The starting design is a nanobody modelled against an addiction module antidote protein, with its CDR1 and CDR3 loops resting on a largely helical surface. All structures and binding effects described here are computed, not measured.

Target sequence: MKRHDDAVVEMLRQDPGMALDYLRAAFDELDEQGGEAAFLMALRHVVEAQGGMAVVAERAKVSRESLYRALSPKGNPTLRTMTAVIKATGIQFHDLMHVH

Starting nanobody: EVQLVESGGGLVQPGGSLRLSCAASGFSLSLWYMYWVRQAPGKGLEWVSEIDQDGTTTKYADSVEGRFTISRDNAKNTLYLQMNSLRPEDTAVYYCAKRVRPGPPSPGSSDSRGQGTLVTVSS

A model of the two together, with the target as the first chain:
């Protein structure tokens, strides 16, 4: 088993209820140095667990290539793209903004 | 639901040892980078140690390196901190925390705090 990305994706597949907590943890550090890249990485893991790039891109109504670029290590998605992708994984964007 | 519960603290003499545990419930520990942080009386939080998801990479604050060992047992959903050669300045409440990435935590990080476990090092 590969150590990082594959293991995280498999855990999220086995426990889909953790996707919100996982993404929220990355969101809480978004404005820290490196936080944007960490958030894109976390979102990529959730996307892979939710059926992969093709499935999520269709739900989000973006091209598969645009999604791939957006979630790459150096991606810089628009707010519209990021919001659409998050919703396509079954997560409400407002649920990321305020931790209980 | 999601909980981290720290235990294993107590009163110990300088030079002594303690092993702290952090039991996770409601989620799989293996998803996360794990950390120990501590708060001495009247002080802010200090990052102590971190460990990656499978336990391959560990890091330590300079003040504890060589004395403390972080480990995890993902099958038991538990994180550990073995503390040897304890000093009075190690006196603090110790907390475990989870994060999606390595590096010292910042204020406002995802909060997994329990009550912590008190370690007192005193003659």
């Amino acid at each position: 088993m590969k150590r990082h990305d594959d293991a995280v994706v498999e855990m999220l597949r086995q426990d889909p209820g953790m996707a919100l907590d996982y993404l929220r943890a990355a969101f809480d550090e978004l404005d820290e140095q490196g936080g944007e890249a960490a958030f894109l990485m976390a979102l990529r893991h959730v996307v892979e667990a939710q059926g992969g790039m093709a499935v999520v891109a269709e739900r989000a109504k973006v091209s598969r290539e645009s999604l791939y670029r957006a979630l790459s290590p150096k991606g810089n998605p628009t707010l519209r793209t990021m919001t659409a992708v998050i919703k396509a994984t079954g997560i409400q964007f407002h649920d990321l903004m305020h931790v209980h | 639901e999601v909980q981290l519960v720290e235990s294993g603290g107590g009163l110990v003499q300088p030079g002594g040892s303690l092993r702290l545990s952090c039991a996770a419930s409601g989620f799989s520990l293996s998803l996360w980078y794990m950390y120990w942080v501590r708060q001495a009386p009247g002080k802010g939080l200090e990052w102590v140690s971190e460990i990656d998801q499978d336990g391959t990479t560990t890091k330590y604050a300079d003040s504890v390196e060589g004395r403390f060992t972080i480990s995890r047992d993902n099958a038991k959903n538990t994180l550990y901190l073995q503390m040897n050669s304890l000093r009075p300045e190690d006196t603090a409440v110790y907390y475990c925390a989870k994060r999606v990435r390595p590096g010292p935590p910042s204020p406002g990080s995802s909060d997994s705090r329990g009550q912590g476990t008190l370690v007192t090092v005193s003659s």

Numbering runs sequentially along each chain and follows no antibody scheme. In CDR1, the binder's F27, L31 and W32 cover a mostly hydrophobic patch around target M18 and Y22. In CDR3, V100 lies against target Y22 and A26, K98 pairs with target D21, and R99 and R101 both pair with target E29. Each variant is made from, and compared with, the parent sequence, meaning the best design so far.

The first variant combines R99P, R101G and S110T. Besides the two salt bridges to target E29, these positions supply R101's hydrogen bonds to the target backbone at Q33 and G34, and S110's glancing contact with target D28. The variant is predicted to bind far more weakly. It has no reliable pose, but losing two positive charges beside an acidic surface is a plausible cause.

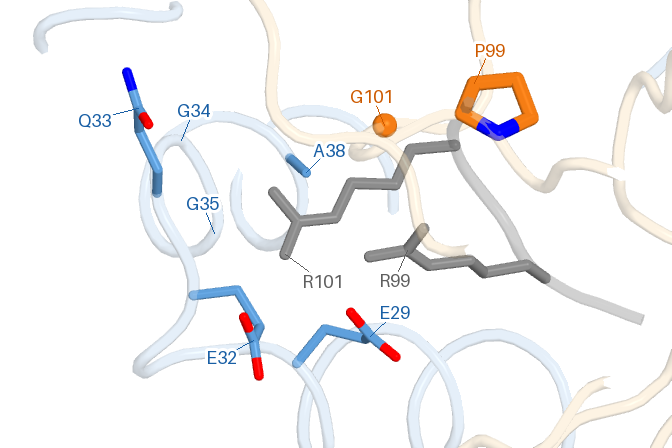
R101G and R99P near target E29, E32, Q33, G34 and A38, with old side chains gray, new ones orange and target residues blue. Throughout, dashed lines are the polar contacts of just the one model drawn; the text goes by what most predictions agree on, which may be fewer bonds.

The next variant carries S28I, L31V and T56I. Binder L31 sits among target V8, L12, M18 and Y22, whereas T56 only grazes target R3 and S28 has no consistent partner. Predicted binding is weaker, and the pose is uncertain. Valine may be too short to fill the patch, although its effect cannot be separated from the others.

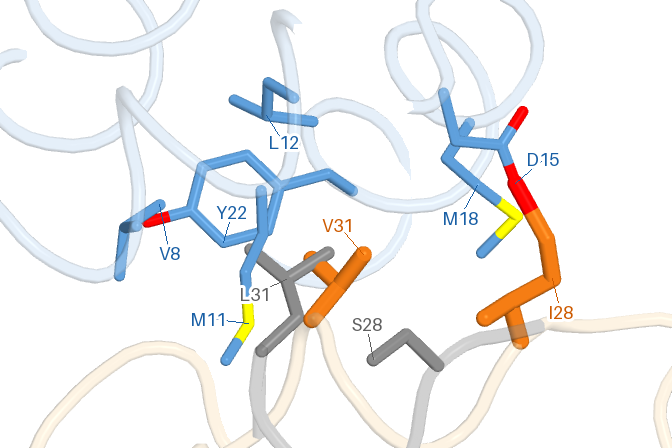
L31V and S28I beside target V8, M11, L12, M18 and Y22.

L31Q, R101Y and S110I together alter that same leucine, an arginine paired with target E29, and the serine near target D28. This variant is predicted to bind much more weakly. No dependable contacts emerge, but a polar amide in a hydrophobic patch and a missing salt bridge could both contribute.

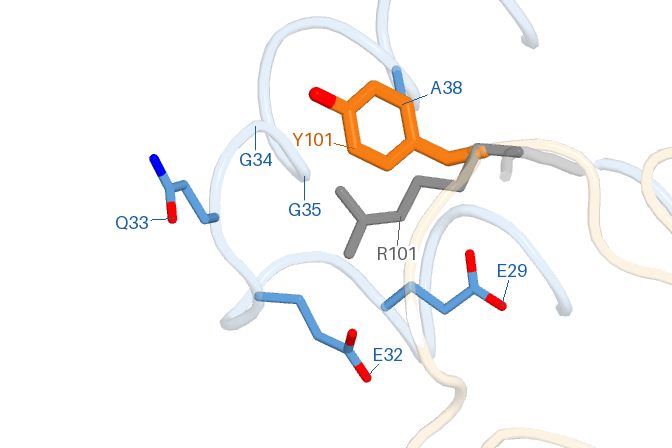
R101Y with target E29, E32 to G35, and A38.

Another variant joins T56I, at the fringe near target R3, with V100L and S106F. In the parent sequence, V100 contacts target Y22 and A26, and S106 hydrogen-bonds to target E32. Binding is expected to be far weaker, with no settled pose. Leucine may crowd the target helix, and the phenylalanine side chain cannot replace serine's hydrogen bond.

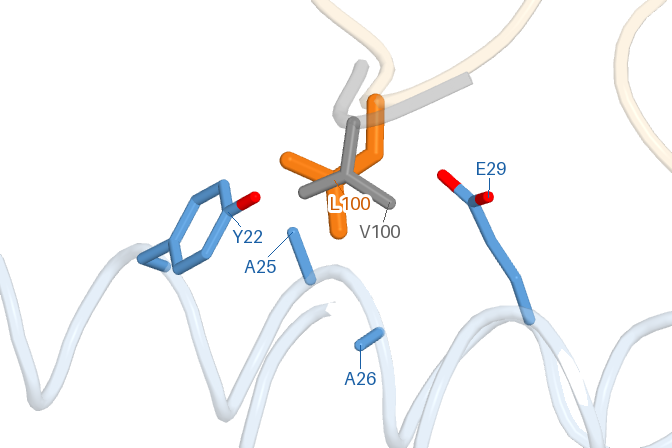
V100L against target Y22, A25, A26 and E29.

T56D, R99D and S109Y replace the threonine near target R3, an arginine bridging to target E29, and a serine without a steady partner. The result is much weaker predicted binding. The placement is unreliable, though an aspartate at binder position 99 would probably be repelled by target E29.

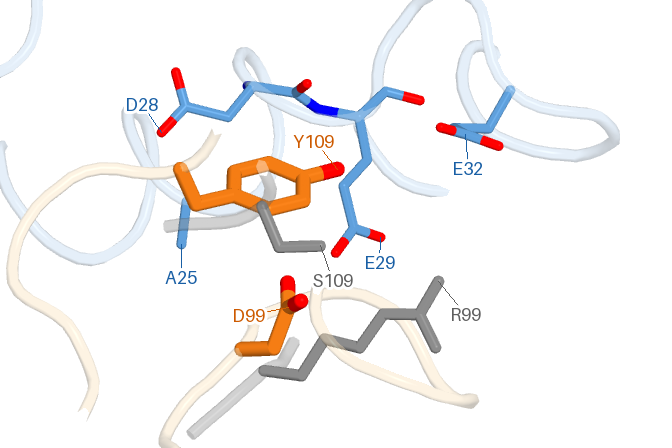
S109Y and R99D, laid onto the parent's pose, near target A25, D28, E29 and E32.

L31W, V100L and R101Y change both aliphatic residues touching target Y22, along with the arginine that reaches the target's Q33–G34 backbone. The variant is predicted to bind far more weakly. Without a trustworthy pose, excess bulk and the loss of arginine's polar contacts remain only possible explanations.

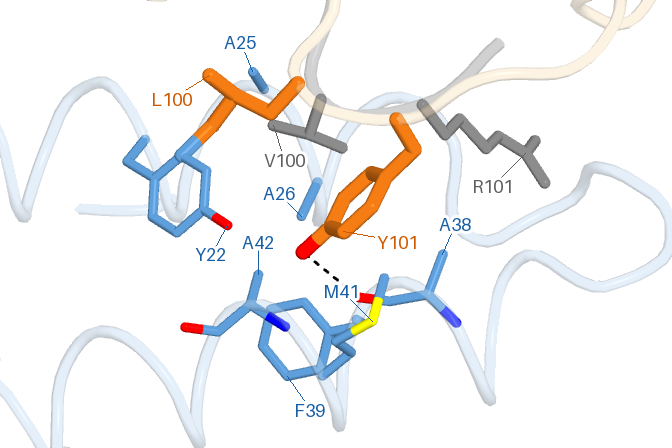
R101Y and V100L among target Y22, A25, A26, A38 and M41.

S106R alone replaces the serine hydrogen-bonded to target E32. Predicted binding weakens, and the arginine cannot be placed with confidence. A complementary charge is apparently not enough here, perhaps because the position has little room for a long side chain.

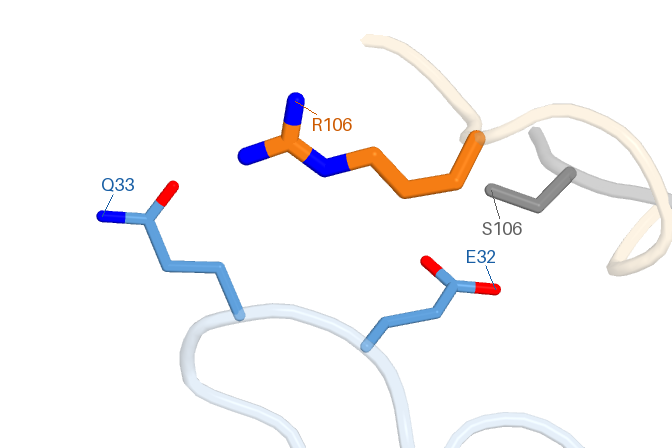
S106R beside target E32 and Q33.

S30Y puts an aromatic ring where serine just brushes target M11. This variant is predicted to bind more weakly. Its pose is unresolved, and the serine's marginal contact does not explain the loss.

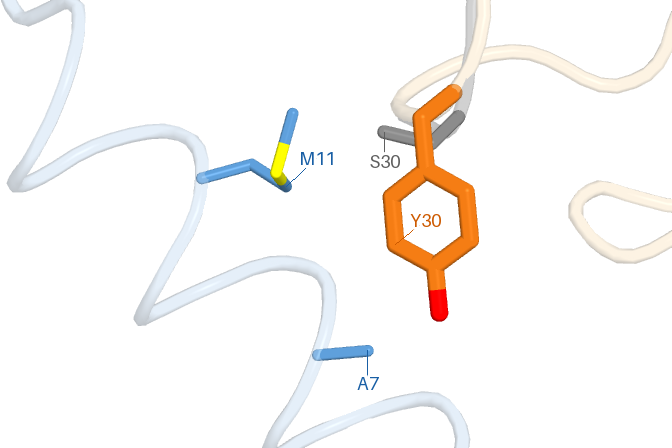
S30Y near target A7 and M11.

W32F changes the tryptophan lying across target M18, D21, Y22 and A25. The variant is predicted to bind far more tightly and becomes the parent sequence. F32 touches only target Y22 and A25, but binder V100 gains a backbone hydrogen bond to target E29 and packing against target M41. Meanwhile, binder R99 loses its salt bridge to target E29, and the S106 side chain its hydrogen bond to target E32. The smaller ring seems to let CDR3 settle into a better position, outweighing the contacts given up.

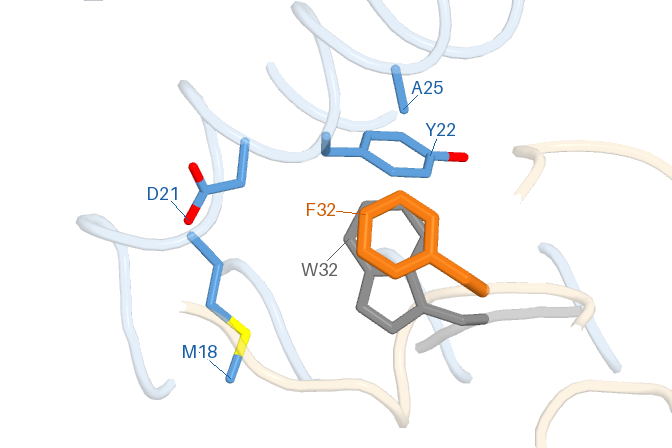
W32F against target M18, D21, Y22 and A25.

On this background, R101G is combined with P104R and D111N. R101 now bridges to target E29 and E32, P104 skims target E32, and D111 lies near the like-charged target D28. Modelled binding is weaker. G101 hardly reaches the target, and neither R104 nor N111 makes a lasting contact. Binder R99 switches from target E32 to E29, while V100 loses target M41 and D54 its salt bridge to target R3. Removing R101's network is the likeliest cause, though it is not isolated.

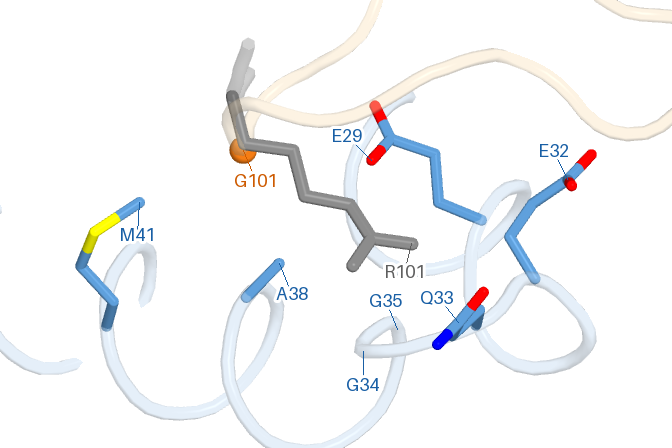
R101G with target E29, E32 to G35, A38 and M41.

V100R replaces a valine enclosed by target Y22, A25, A26, E29 and M41. The variant is predicted to bind much more weakly and has no credible pose. Despite the nearby glutamate, this mostly nonpolar hollow probably cannot accommodate a long, charged side chain.

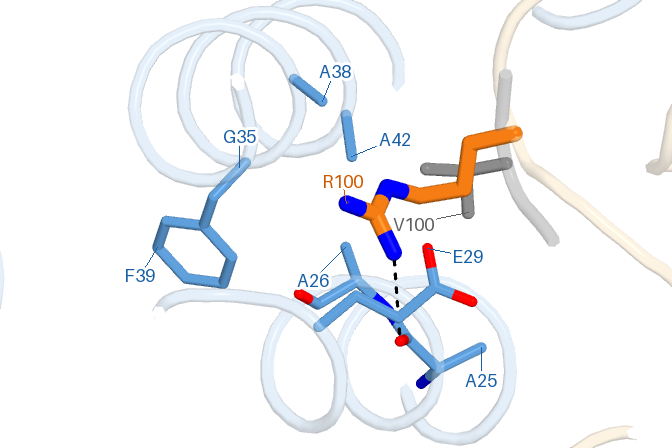
V100R among target A25, A26, E29, A38, F39 and A42.

V100M, R101H and S106N alter that valine, the arginine bridging target E29 and E32, and the serine resting on target E32. Computed binding is far weaker. The new contacts are uncertain, but methionine may overfill the hollow, and histidine lacks arginine's reach and dependable charge.

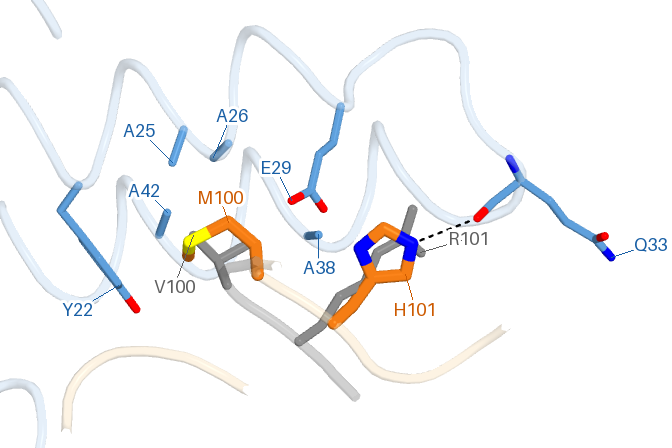
V100M and R101H near target Y22, A25, A26, E29, Q33 and A38.

F32W, Y33F and S112Y change the ring on target Y22 and A25 and two residues that lightly touch target H4 and D28, respectively. This variant is predicted to bind far more weakly. W32 regains target D21, F33 stays marginal, and Y112 reaches the target's H100. Binder V100 loses both contacts it gained with W32F, and R99 again pairs with target E29. This reversal suggests that tryptophan holds CDR3 in its earlier position, although the other substitutions may contribute.

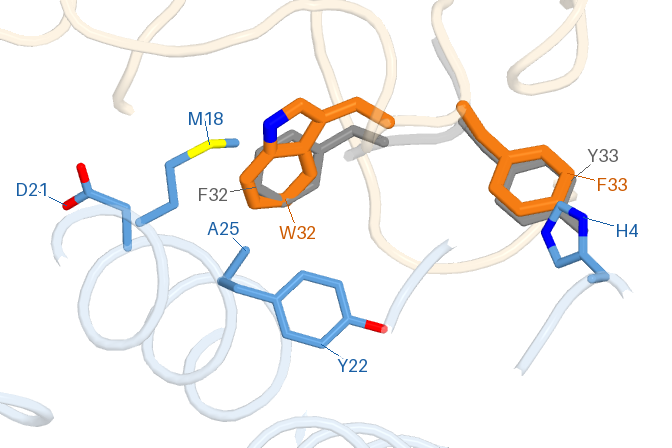
F32W and Y33F with target H4, M18, D21, Y22 and A25.

L31I is next combined with P104R and D111N. L31 lies against target M11, L12, M18 and Y22, while P104 is at the edge of target E32 and D111 close to target D28. The variant is predicted to bind much more tightly, and all three substitutions pass into the parent sequence. I31 keeps leucine's partners and adds target V8, N111 hydrogen-bonds to target E32, and R104 has no stable contact. Fuller hydrophobic packing and relief of charge repulsion may both help. The same two CDR3 substitutions accompany a predicted loss when paired with R101G, and none of the three is tested alone.

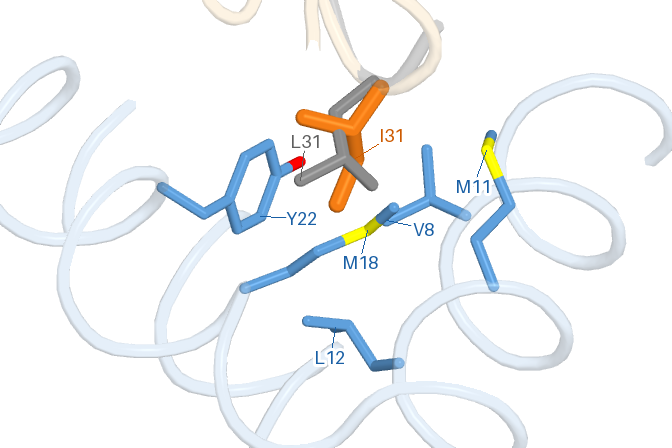
L31I among target V8, M11, L12, M18 and Y22.

F27K places a lysine where phenylalanine leans on target D21. Predicted binding is weaker. K27 forms no salt bridge and scarcely contacts that aspartate; binder F32 picks it up, while binder D52 loses a hydrogen bond to target H4. The ring's packing appears more useful than a flexible charge near an acid.

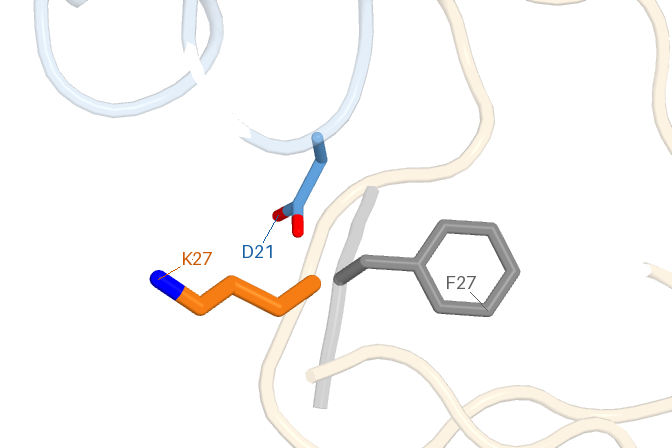
F27K beside target D21.

I31T changes the isoleucine spanning target V8, M11, L12, M18 and Y22. The variant is expected to bind far more weakly. T31 retains only target M11, and new packing by binder F27, S28 and S30 does not compensate. Threonine branches as isoleucine does, so the position probably depends on nonpolar bulk that branching alone cannot supply.

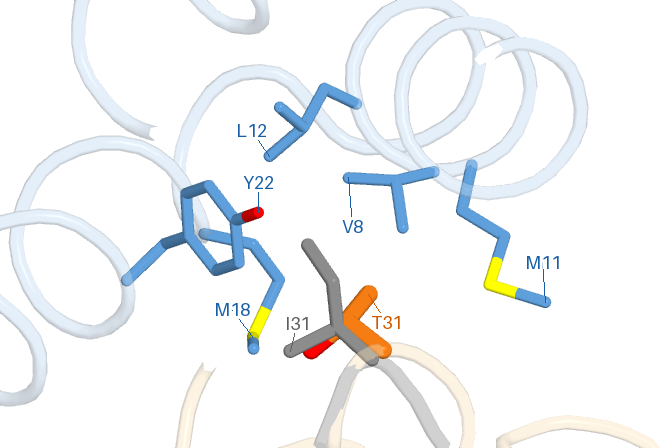
I31T with target V8, M11, L12, M18 and Y22.

S30G removes a side chain in faint contact with target M11 and M18. This variant is predicted to bind more weakly. G30 still grazes target M11, but binder Y33 loses its packing on target H4, and D52 its polar contacts with target R3 and H4, although Q53 gains a hydrogen bond to that histidine. Glycine may loosen CDR1 and so disturb neighbouring contacts.

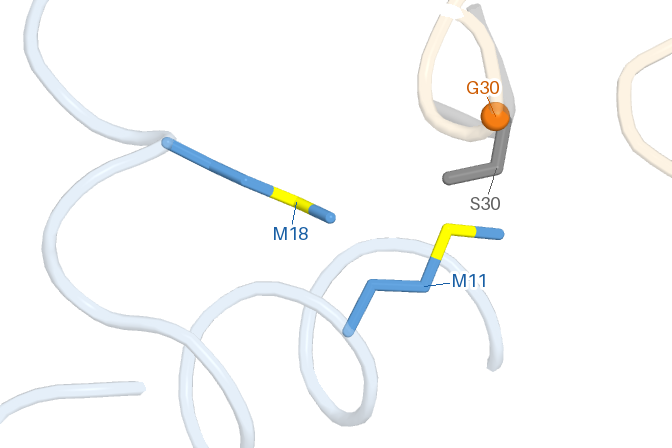
S30G near target M11 and M18.

The best design overall carries L31I, W32F, P104R and D111N. It is predicted to bind far more tightly than the starting nanobody, with a confidently modelled interface.

Final sequence: EVQLVESGGGLVQPGGSLRLSCAASGFSLSIFYMYWVRQAPGKGLEWVSEIDQDGTTTKYADSVEGRFTISRDNAKNTLYLQMNSLRPEDTAVYYCAKRVRPGRPSPGSSNSRGQGTLVTVSS

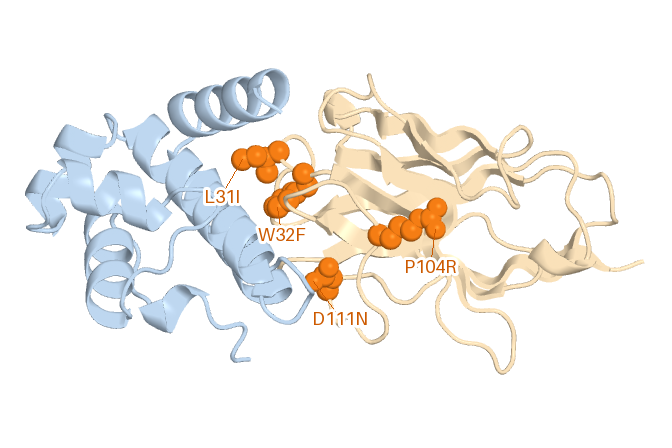
The final complex, with the target pale blue, the binder pale orange and side chains that differ from the start as orange spheres.

The predictions favor a binder with closely fitted hydrophobic side chains at three positions: isoleucine at 31 for target V8, M11, L12, M18 and Y22; phenylalanine rather than tryptophan at 32 for target Y22 and A25; and a compact valine at 100 between target Y22, A25, A26 and M41. Around this core, they favor arginines at 99 and 101 facing the acidic target E29 and E32, with small, neutral polar residues at 106, 109 and 111. At the rim, binder F27 rests on target D21, and binder Y33, D52 and D54 engage the target's R3–H4 segment.

The predictions disfavor a small polar residue at 31, lysine at 27, and arginine at 100 or 106, even though acidic target residues lie near the last three. Serine at 30 fares better than tyrosine or glycine. Every variant that removes R99 or R101, or enlarges V100, has weaker predicted binding, though most of that evidence comes from combined substitutions.